The target is a WG repeat-containing protein from the Terrabacteria group.

Target sequence: MVTMLFTFNEKGLIDTVYTDSRGRIVDDKIVPTPWQGRFWNYAEHSGMLVPLDGEVAWLLPDSIKPYWRGHITKIDYEFAQ

Starting antibody Fv, numbered sequentially along each chain: VH: QVQLQQSGAELVKPGASVKLSCKASGYGSLYKDIHWVKQRPGQGLEWIGEILIYYGSKNYNQIFEGKATLTVDKSSTTAYLQLSSLTSEDSAVYYCARAAGSYTGLSYWGQGTSVTVSS VL: DIVMTQSPSSLTVTAGEKVTMTCKSSQSLLDSSSGLNFLTWYQQIPGQPPKLLIYWASTRHSGVPDRFTGSGSGTDFTLTISSVQAEDLAVYYCQNNLYNVYTFGVGTKLELK

Co-folded model of the target and the binder:
Amino acid sequence: MVTMLFTFNEKGLIDTVYTDSRGRIVDDKIVPTPWQGRFWNYAEHSGMLVPLDGEVAWLLPDSIKPYWRGHITKIDYEFAQ
Amino acid sequence: QVQLQQSGAELVKPGASVKLSCKASGYGSLYKDIHWVKQRPGQGLEWIGEILIYYGSKNYNQIFEGKATLTVDKSSTTAYLQLSSLTSEDSAVYYCARAAGSYTGLSYWGQGTSVTVSS
Amino acid sequence: DIVMTQSPSSLTVTAGEKVTMTCKSSQSLLDSSSGLNFLTWYQQIPGQPPKLLIYWASTRHSGVPDRFTGSGSGTDFTLTISSVQAEDLAVYYCQNNLYNVYTFGVGTKLELK
Repeated sequence: MVTMLFTFNEKGLIDTVYTDSRGRIVDDKIVPTPWQGRFWNYAEHSGMLVPLDGEVAWLLPDSIKPYWRGHITKIDYEFAQ
Repeated sequence: QVQLQQSGAELVKPGASVKLSCKASGYGSLYKDIHWVKQRPGQGLEWIGEILIYYGSKNYNQIFEGKATLTVDKSSTTAYLQLSSLTSEDSAVYYCARAAGSYTGLSYWGQGTSVTVSS
Repeated sequence: DIVMTQSPSSLTVTAGEKVTMTCKSSQSLLDSSSGLNFLTWYQQIPGQPPKLLIYWASTRHSGVPDRFTGSGSGTDFTLTISSVQAEDLAVYYCQNNLYNVYTFGVGTKLELK
């Protein structure tokens, strides 16, 4: 089971996501490693606030190591009925 | 409400070590990075490093590697700055600080801890 | 590493005047993914901790008066105070936070006559 922990900024929007154990490939082996997602730059789309920017990082004992950043340029919603 | 309470002033001898504390309170503080900043009398701000209280993951300004050691006690939501091999150049006020959100700057600051290194 | 250069080192002005100070980075602070400039401004009143003024070069932090305006992009940034008031006497610092090494400039000291 993988538990995800969410934290929030001062406006009550998601700031970070953590998991204690995510599969990290090191020398062709999978090593369980703490992991962080970050979200910022919220914009309103169709009445919803969406973080346009995100980053993911490995949480190593002596390093916070980002390995991906993304930016959303277009969002379309489909709502379940 | 977020608060950062720092330990009291230190008077220490050259060559010794000192360990400063920053107790974070308020919802979510356990899961935020704590930054440490040095300010010598009449001089500017120097970023020392950051540490995530819950996981202990840290980054250092390379000029403080070997001088500064960042640690945490997550059960008390406290970050620590240890300074080793003290010299007069280490006499400064040391602040802890944290951001409200990712990449939005340091919006919460402790009151600072004065360290005086005297022979 | 990134060097942050602030100018001038000090300013002496009369209350109500417009003040402009600059911050230059040795490398671009434009995050190519987000298009945001990761440049932050702080105010430090004597005897107090720094206070956050502006992040992402031009976004005012909550509670910061409208007279404070940040601008610029890439390597060149400006903090403007449109009408200086007595409570604005402080040292102003810029900071890089793009590369996870959060370098400060040396500061600009603002004084009133």

Every structure and outcome here is a computational prediction, and none has been checked by experiment.

## Mutant 1: CDR-L1

Light-chain S34->E outperforms the starting design in silico. The serine rests against target D53, whereas the glutamate lies against target T73 and makes a backbone hydrogen bond with target H71. Light-chain N100 also gains a bond to the target I64 backbone. These additions may outweigh a new close approach between two acids, light-chain D31 and target D53. This mutant becomes the running best.

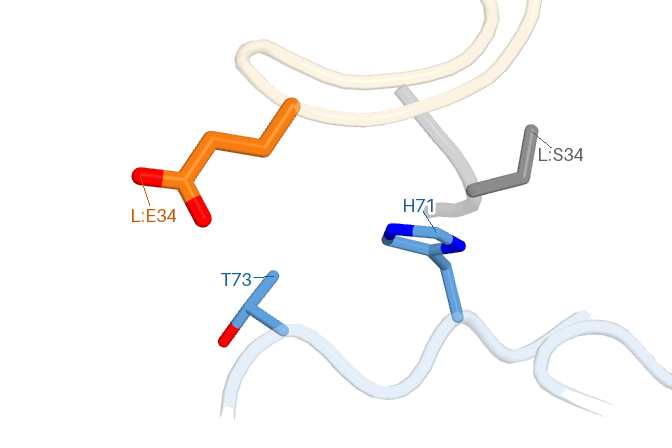
Light-chain S34->E near target H71 and T73, with the old binder overlaid on the new pose, the old side chain gray, the new one orange and target residues blue. These views use one predicted model apiece and draw its polar contacts as dashes; the discussion ignores those that don't recur across predictions.

## Mutant 2: CDR-H3

With heavy-chain A100->P, predicted affinity decreases sharply. Alanine sits against target E10, while proline only grazes target N9, E10 and D15. More distant contacts vanish too, including heavy-chain L52 with target Y18, so proline's constrained backbone may distort the loop and shift the fit. The alanine stays.

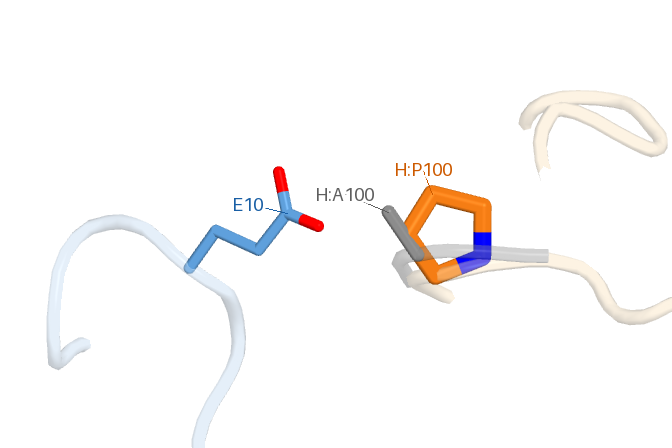
Heavy-chain A100->P beside target E10.

## Mutant 3: CDR-L1

Light-chain E34->D ranks far below the running best and is dropped. Aspartate still touches target H71, but loses the hydrogen bond there and the contact with target T73. One methylene shorter than glutamate, it settles beside target D53, where charge repulsion is a plausible cost.

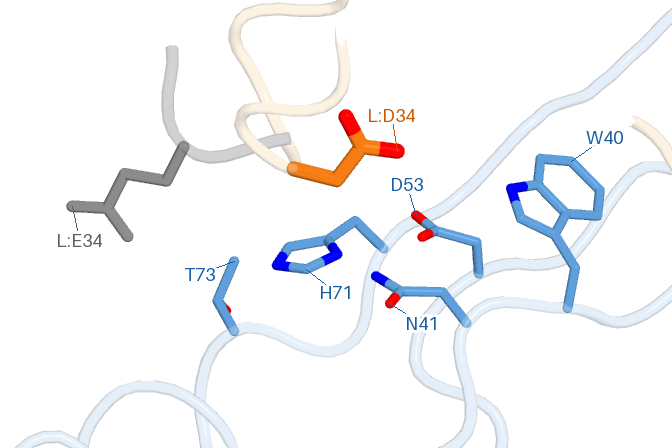
Light-chain E34->D among target residues including D53, H71 and T73.

## Mutant 4: CDR-H2, H3 and L1

Predicted affinity increases with heavy-chain K58->Y / heavy-chain A100->G / light-chain F38->Y, and all three carry forward. Heavy-chain Y58 keeps the contact with target D62, while its backbone hydrogen bond moves from target S63 to I64. Heavy-chain G100 largely withdraws from target E10, which heavy-chain Y108 now leans against. Light-chain Y38 gives up contact with target R69 but stays on target W40 and adds a hydrogen bond to it. No single substitution can be given the credit.

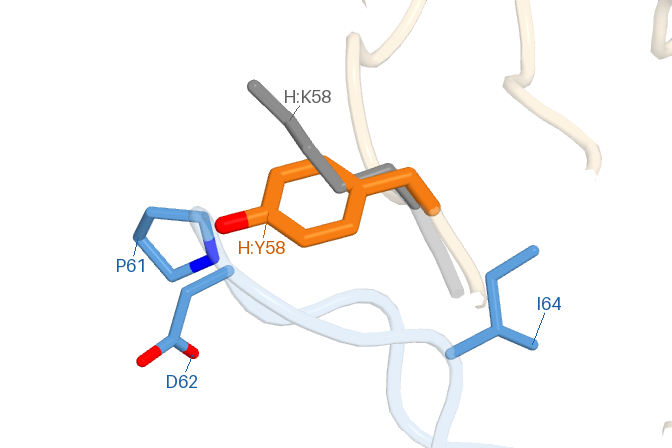
Heavy-chain K58->Y with target P61, D62 and I64.

## Mutant 5: CDR-H2

Heavy-chain G56->Y underperforms badly in silico, so glycine is retained. The glycine only brushes target P61, and the mutant cannot be placed reliably on the target. There may be no room for a ring here, or the loop may need glycine's backbone freedom.

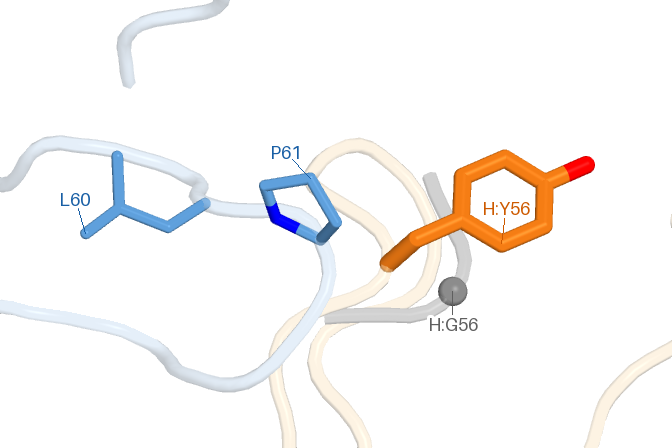
Heavy-chain G56->Y overlaid on the earlier pose, near target L60 and P61.

## Mutant 6: CDR-L3

Light-chain Y99->G ranks much lower and is discarded. Tyrosine lies against target R69, whereas glycine makes no lasting contact. Light-chain E34 also loses target H71 and T73, and heavy-chain S102 loses target W40. Aromatic rings pair well with arginine, and this one may steady the neighboring loops too.

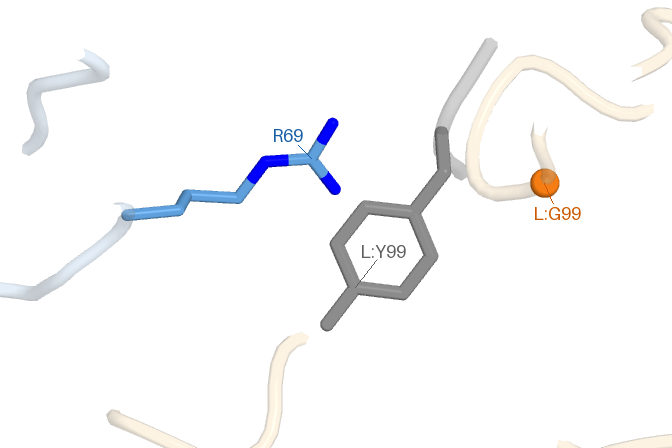
Light-chain Y99->G next to target R69.

## Mutant 7: CDR-H2, H3 and L1

Heavy-chain Y58->K / heavy-chain Y103->F / light-chain Y38->F underperforms the running best in silico and is not kept. The lysine preserves the contacts with target D62 and I64. Both phenylalanines still touch target W40, but heavy-chain F103 cannot hydrogen bond to target E55 and R69, nor light-chain F38 to target W40. The missing hydroxyls are a likely cause, though neither is tested alone.

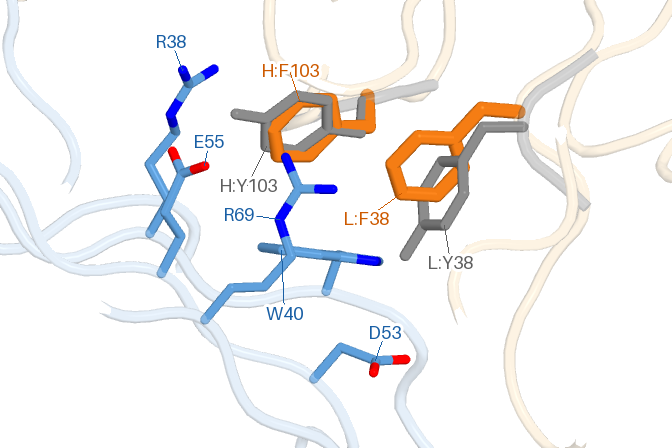
Heavy-chain Y103->F / light-chain Y38->F around target W40, E55 and R69.

## Mutant 8: CDR-H2

Heavy-chain S57->A leaves predicted affinity essentially unchanged. Alanine stays against target L59 but loses the contact with target I64 and the hydrogen bond to the target L60 backbone. New bonds elsewhere may compensate: heavy-chain K32 to the target F8 backbone, and heavy-chain G100 and S107 to target E10. The running best keeps serine.

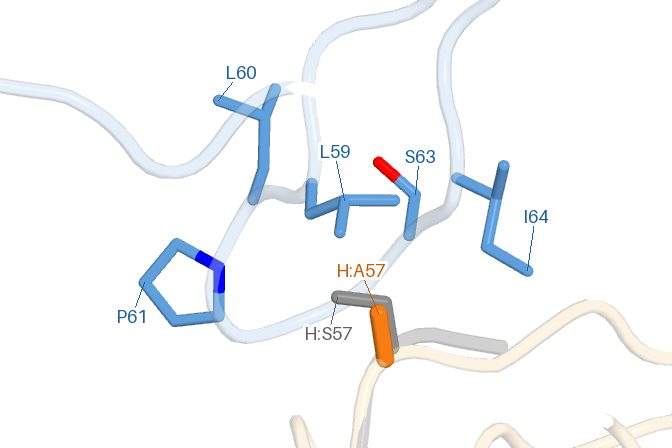
Heavy-chain S57->A near target L59, L60 and I64.

## Mutant 9: CDR-H1

Heavy-chain D33->P ranks higher and becomes the running best. Aspartate forms a salt bridge with target R38, which proline hardly reaches. However, heavy-chain Y27 and K32 both gain hydrogen bonds to the target F8 backbone. Proline may hold the loop in a shape that is worth more than the lost charge pair.

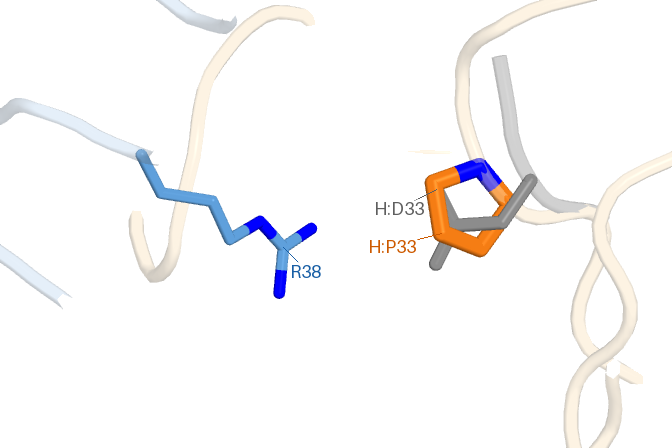
Heavy-chain D33->P beside target R38.

## Mutant 10: CDR-H1, L1 and L2

For heavy-chain K32->W / light-chain Y38->E / light-chain W56->K, predicted affinity decreases steeply, and the set is dropped. In the running best, heavy-chain K32 pairs with target D15 and bonds to the target F8 backbone, while both light-chain aromatics touch target W40. The mutant gives no trustworthy complex. Losing the salt bridge and putting charges around a tryptophan could each contribute.

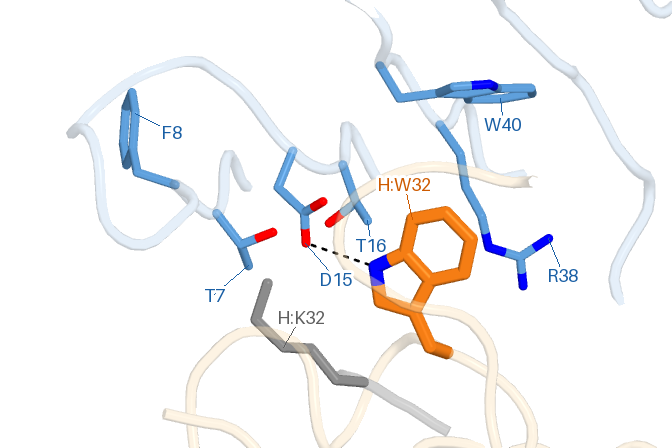
Heavy-chain K32->W with target residues including F8, D15 and R38.

## Mutant 11: CDR-H1

Heavy-chain Y31->W ranks about level with the running best. Either ring covers target L5, T7 and Y18, and the backbone hydrogen bond with target Y18 persists. The larger ring seems to add nothing on this patch, and tyrosine stays.

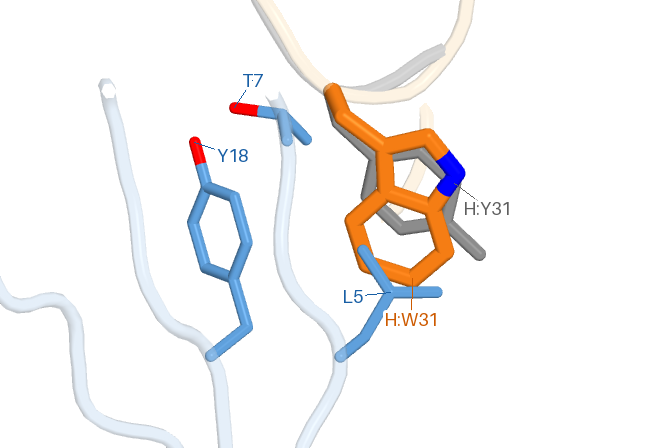
Heavy-chain Y31->W against target L5, T7 and Y18.

## Mutant 12: CDR-H1, H2 and L1

Heavy-chain K32->G / heavy-chain Y55->S / light-chain E34->F strongly underperforms in silico and is set aside. It removes the lysine paired with target D15, the glutamate at target H71 and T73, and the tyrosine that covers target Y18, P34 and L59 while bonding to target D20. No dependable binding geometry emerges, and the loss cannot be assigned to one substitution.

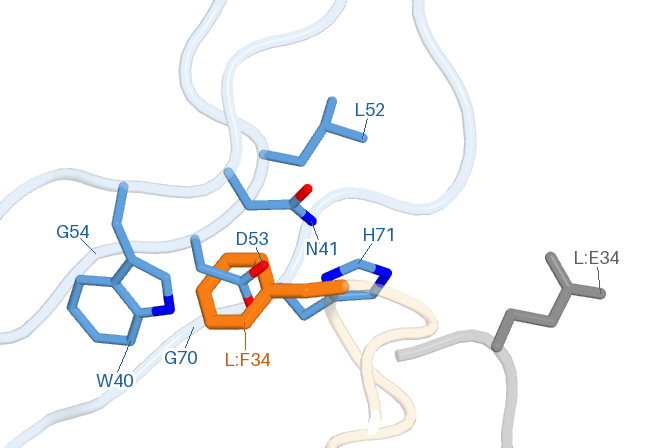
Light-chain E34->F overlaid on the earlier pose, near target residues including D53 and H71.

## Mutant 13: CDR-H1, H3 and L1

Heavy-chain P33->H / heavy-chain Y103->F / light-chain Y38->F ranks far lower, leaving the running best unchanged. Histidine adds hydrogen bonds to target Q36 and R38, but heavy-chain Y27 loses its bond to the target F8 backbone. The tyrosine bonds to target W40, E55 and R69 disappear, as in mutant 7. That again suggests the hydroxyls matter, although replacing the proline may also hurt.

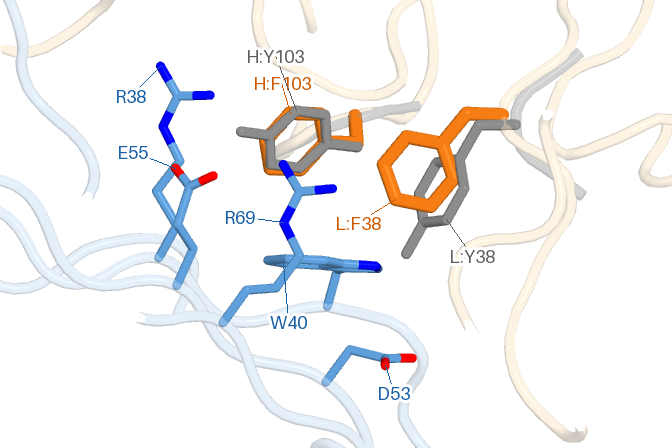
Heavy-chain Y103->F / light-chain Y38->F with target R38, W40, D53, E55 and R69.

## Mutant 14: CDR-L1

Predicted affinity decreases with light-chain L36->Y, so leucine remains. Both side chains touch target N41, and tyrosine even adds a hydrogen bond to it. The contacts do not explain this result.

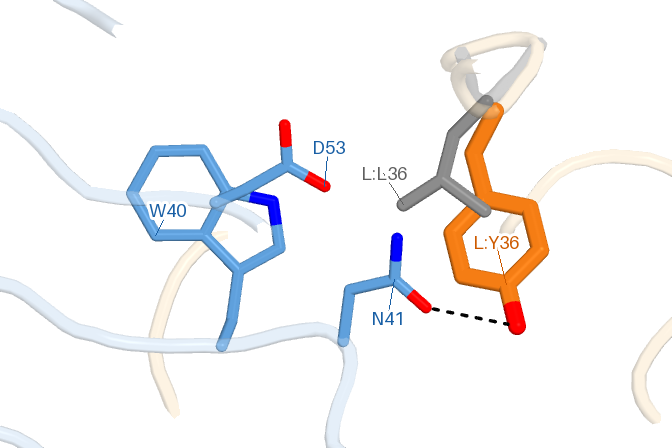
Light-chain L36->Y near target W40, N41 and D53.

## Mutant 15: CDR-H2

Heavy-chain Y58->F performs about the same in silico. Phenylalanine preserves the contact with target D62 and the backbone pairing with target I64, so this hydroxyl appears dispensable. The substitution is not carried forward.

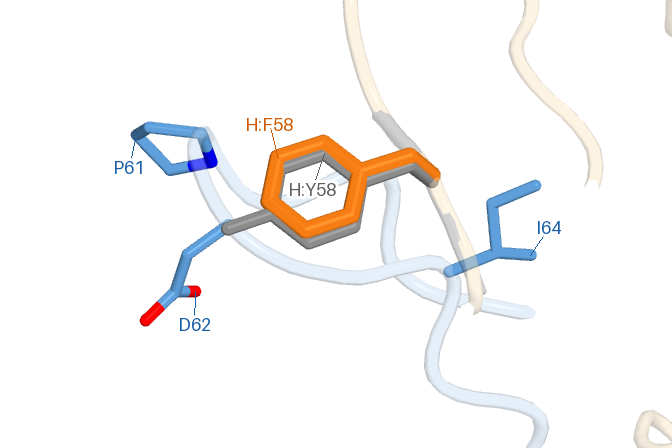
Heavy-chain Y58->F with target P61, D62 and I64.

## What the predictions favor

The overall best is mutant 9, which ranks far above the starting design and has a confidently predicted interface. It carries heavy-chain D33->P / K58->Y / A100->G and light-chain S34->E / F38->Y.

Final sequence: VH: QVQLQQSGAELVKPGASVKLSCKASGYGSLYKPIHWVKQRPGQGLEWIGEILIYYGSYNYNQIFEGKATLTVDKSSTTAYLQLSSLTSEDSAVYYCARAGGSYTGLSYWGQGTSVTVSS VL: DIVMTQSPSSLTVTAGEKVTMTCKSSQSLLDSSEGLNYLTWYQQIPGQPPKLLIYWASTRHSGVPDRFTGSGSGTDFTLTISSVQAEDLAVYYCQNNLYNVYTFGVGTKLELK

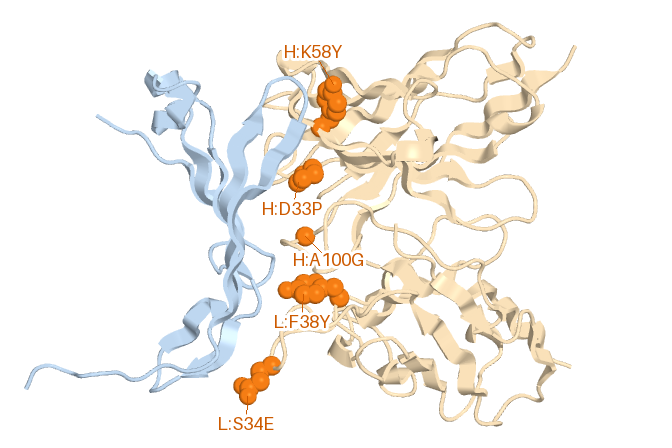
The final complex, with the target pale blue, the binder pale orange and side chains that differ from the start as orange spheres.

The predictions favor aromatics around target W40 and R69: heavy-chain Y103 and light-chain Y38, W56 and Y99. Only light-chain Y99 is tested alone, but combined substitutions suggest keeping the hydroxyls of heavy-chain Y103 and light-chain Y38. Nearby, light-chain position 34 does best with glutamate, which reaches target H71 and T73, and light-chain position 36 prefers leucine to tyrosine.

Across the rest of the interface, the favored heavy chain has K32 and S102 at target D15, Y108 at target E10, and Y55 over target Y18, P34 and L59, though their individual contributions are untested. It accepts either tested aromatic at positions 31 and 58, and serine or alanine at 57.

Loop shape also seems to count, since proline is favored at heavy-chain 33 but strongly disfavored at heavy-chain 100, where alanine or glycine fits. The predictions argue against a bulky ring at heavy-chain 56, a short acid at light-chain 34 beside target D53, and stripping aromatics from around target W40 and R69.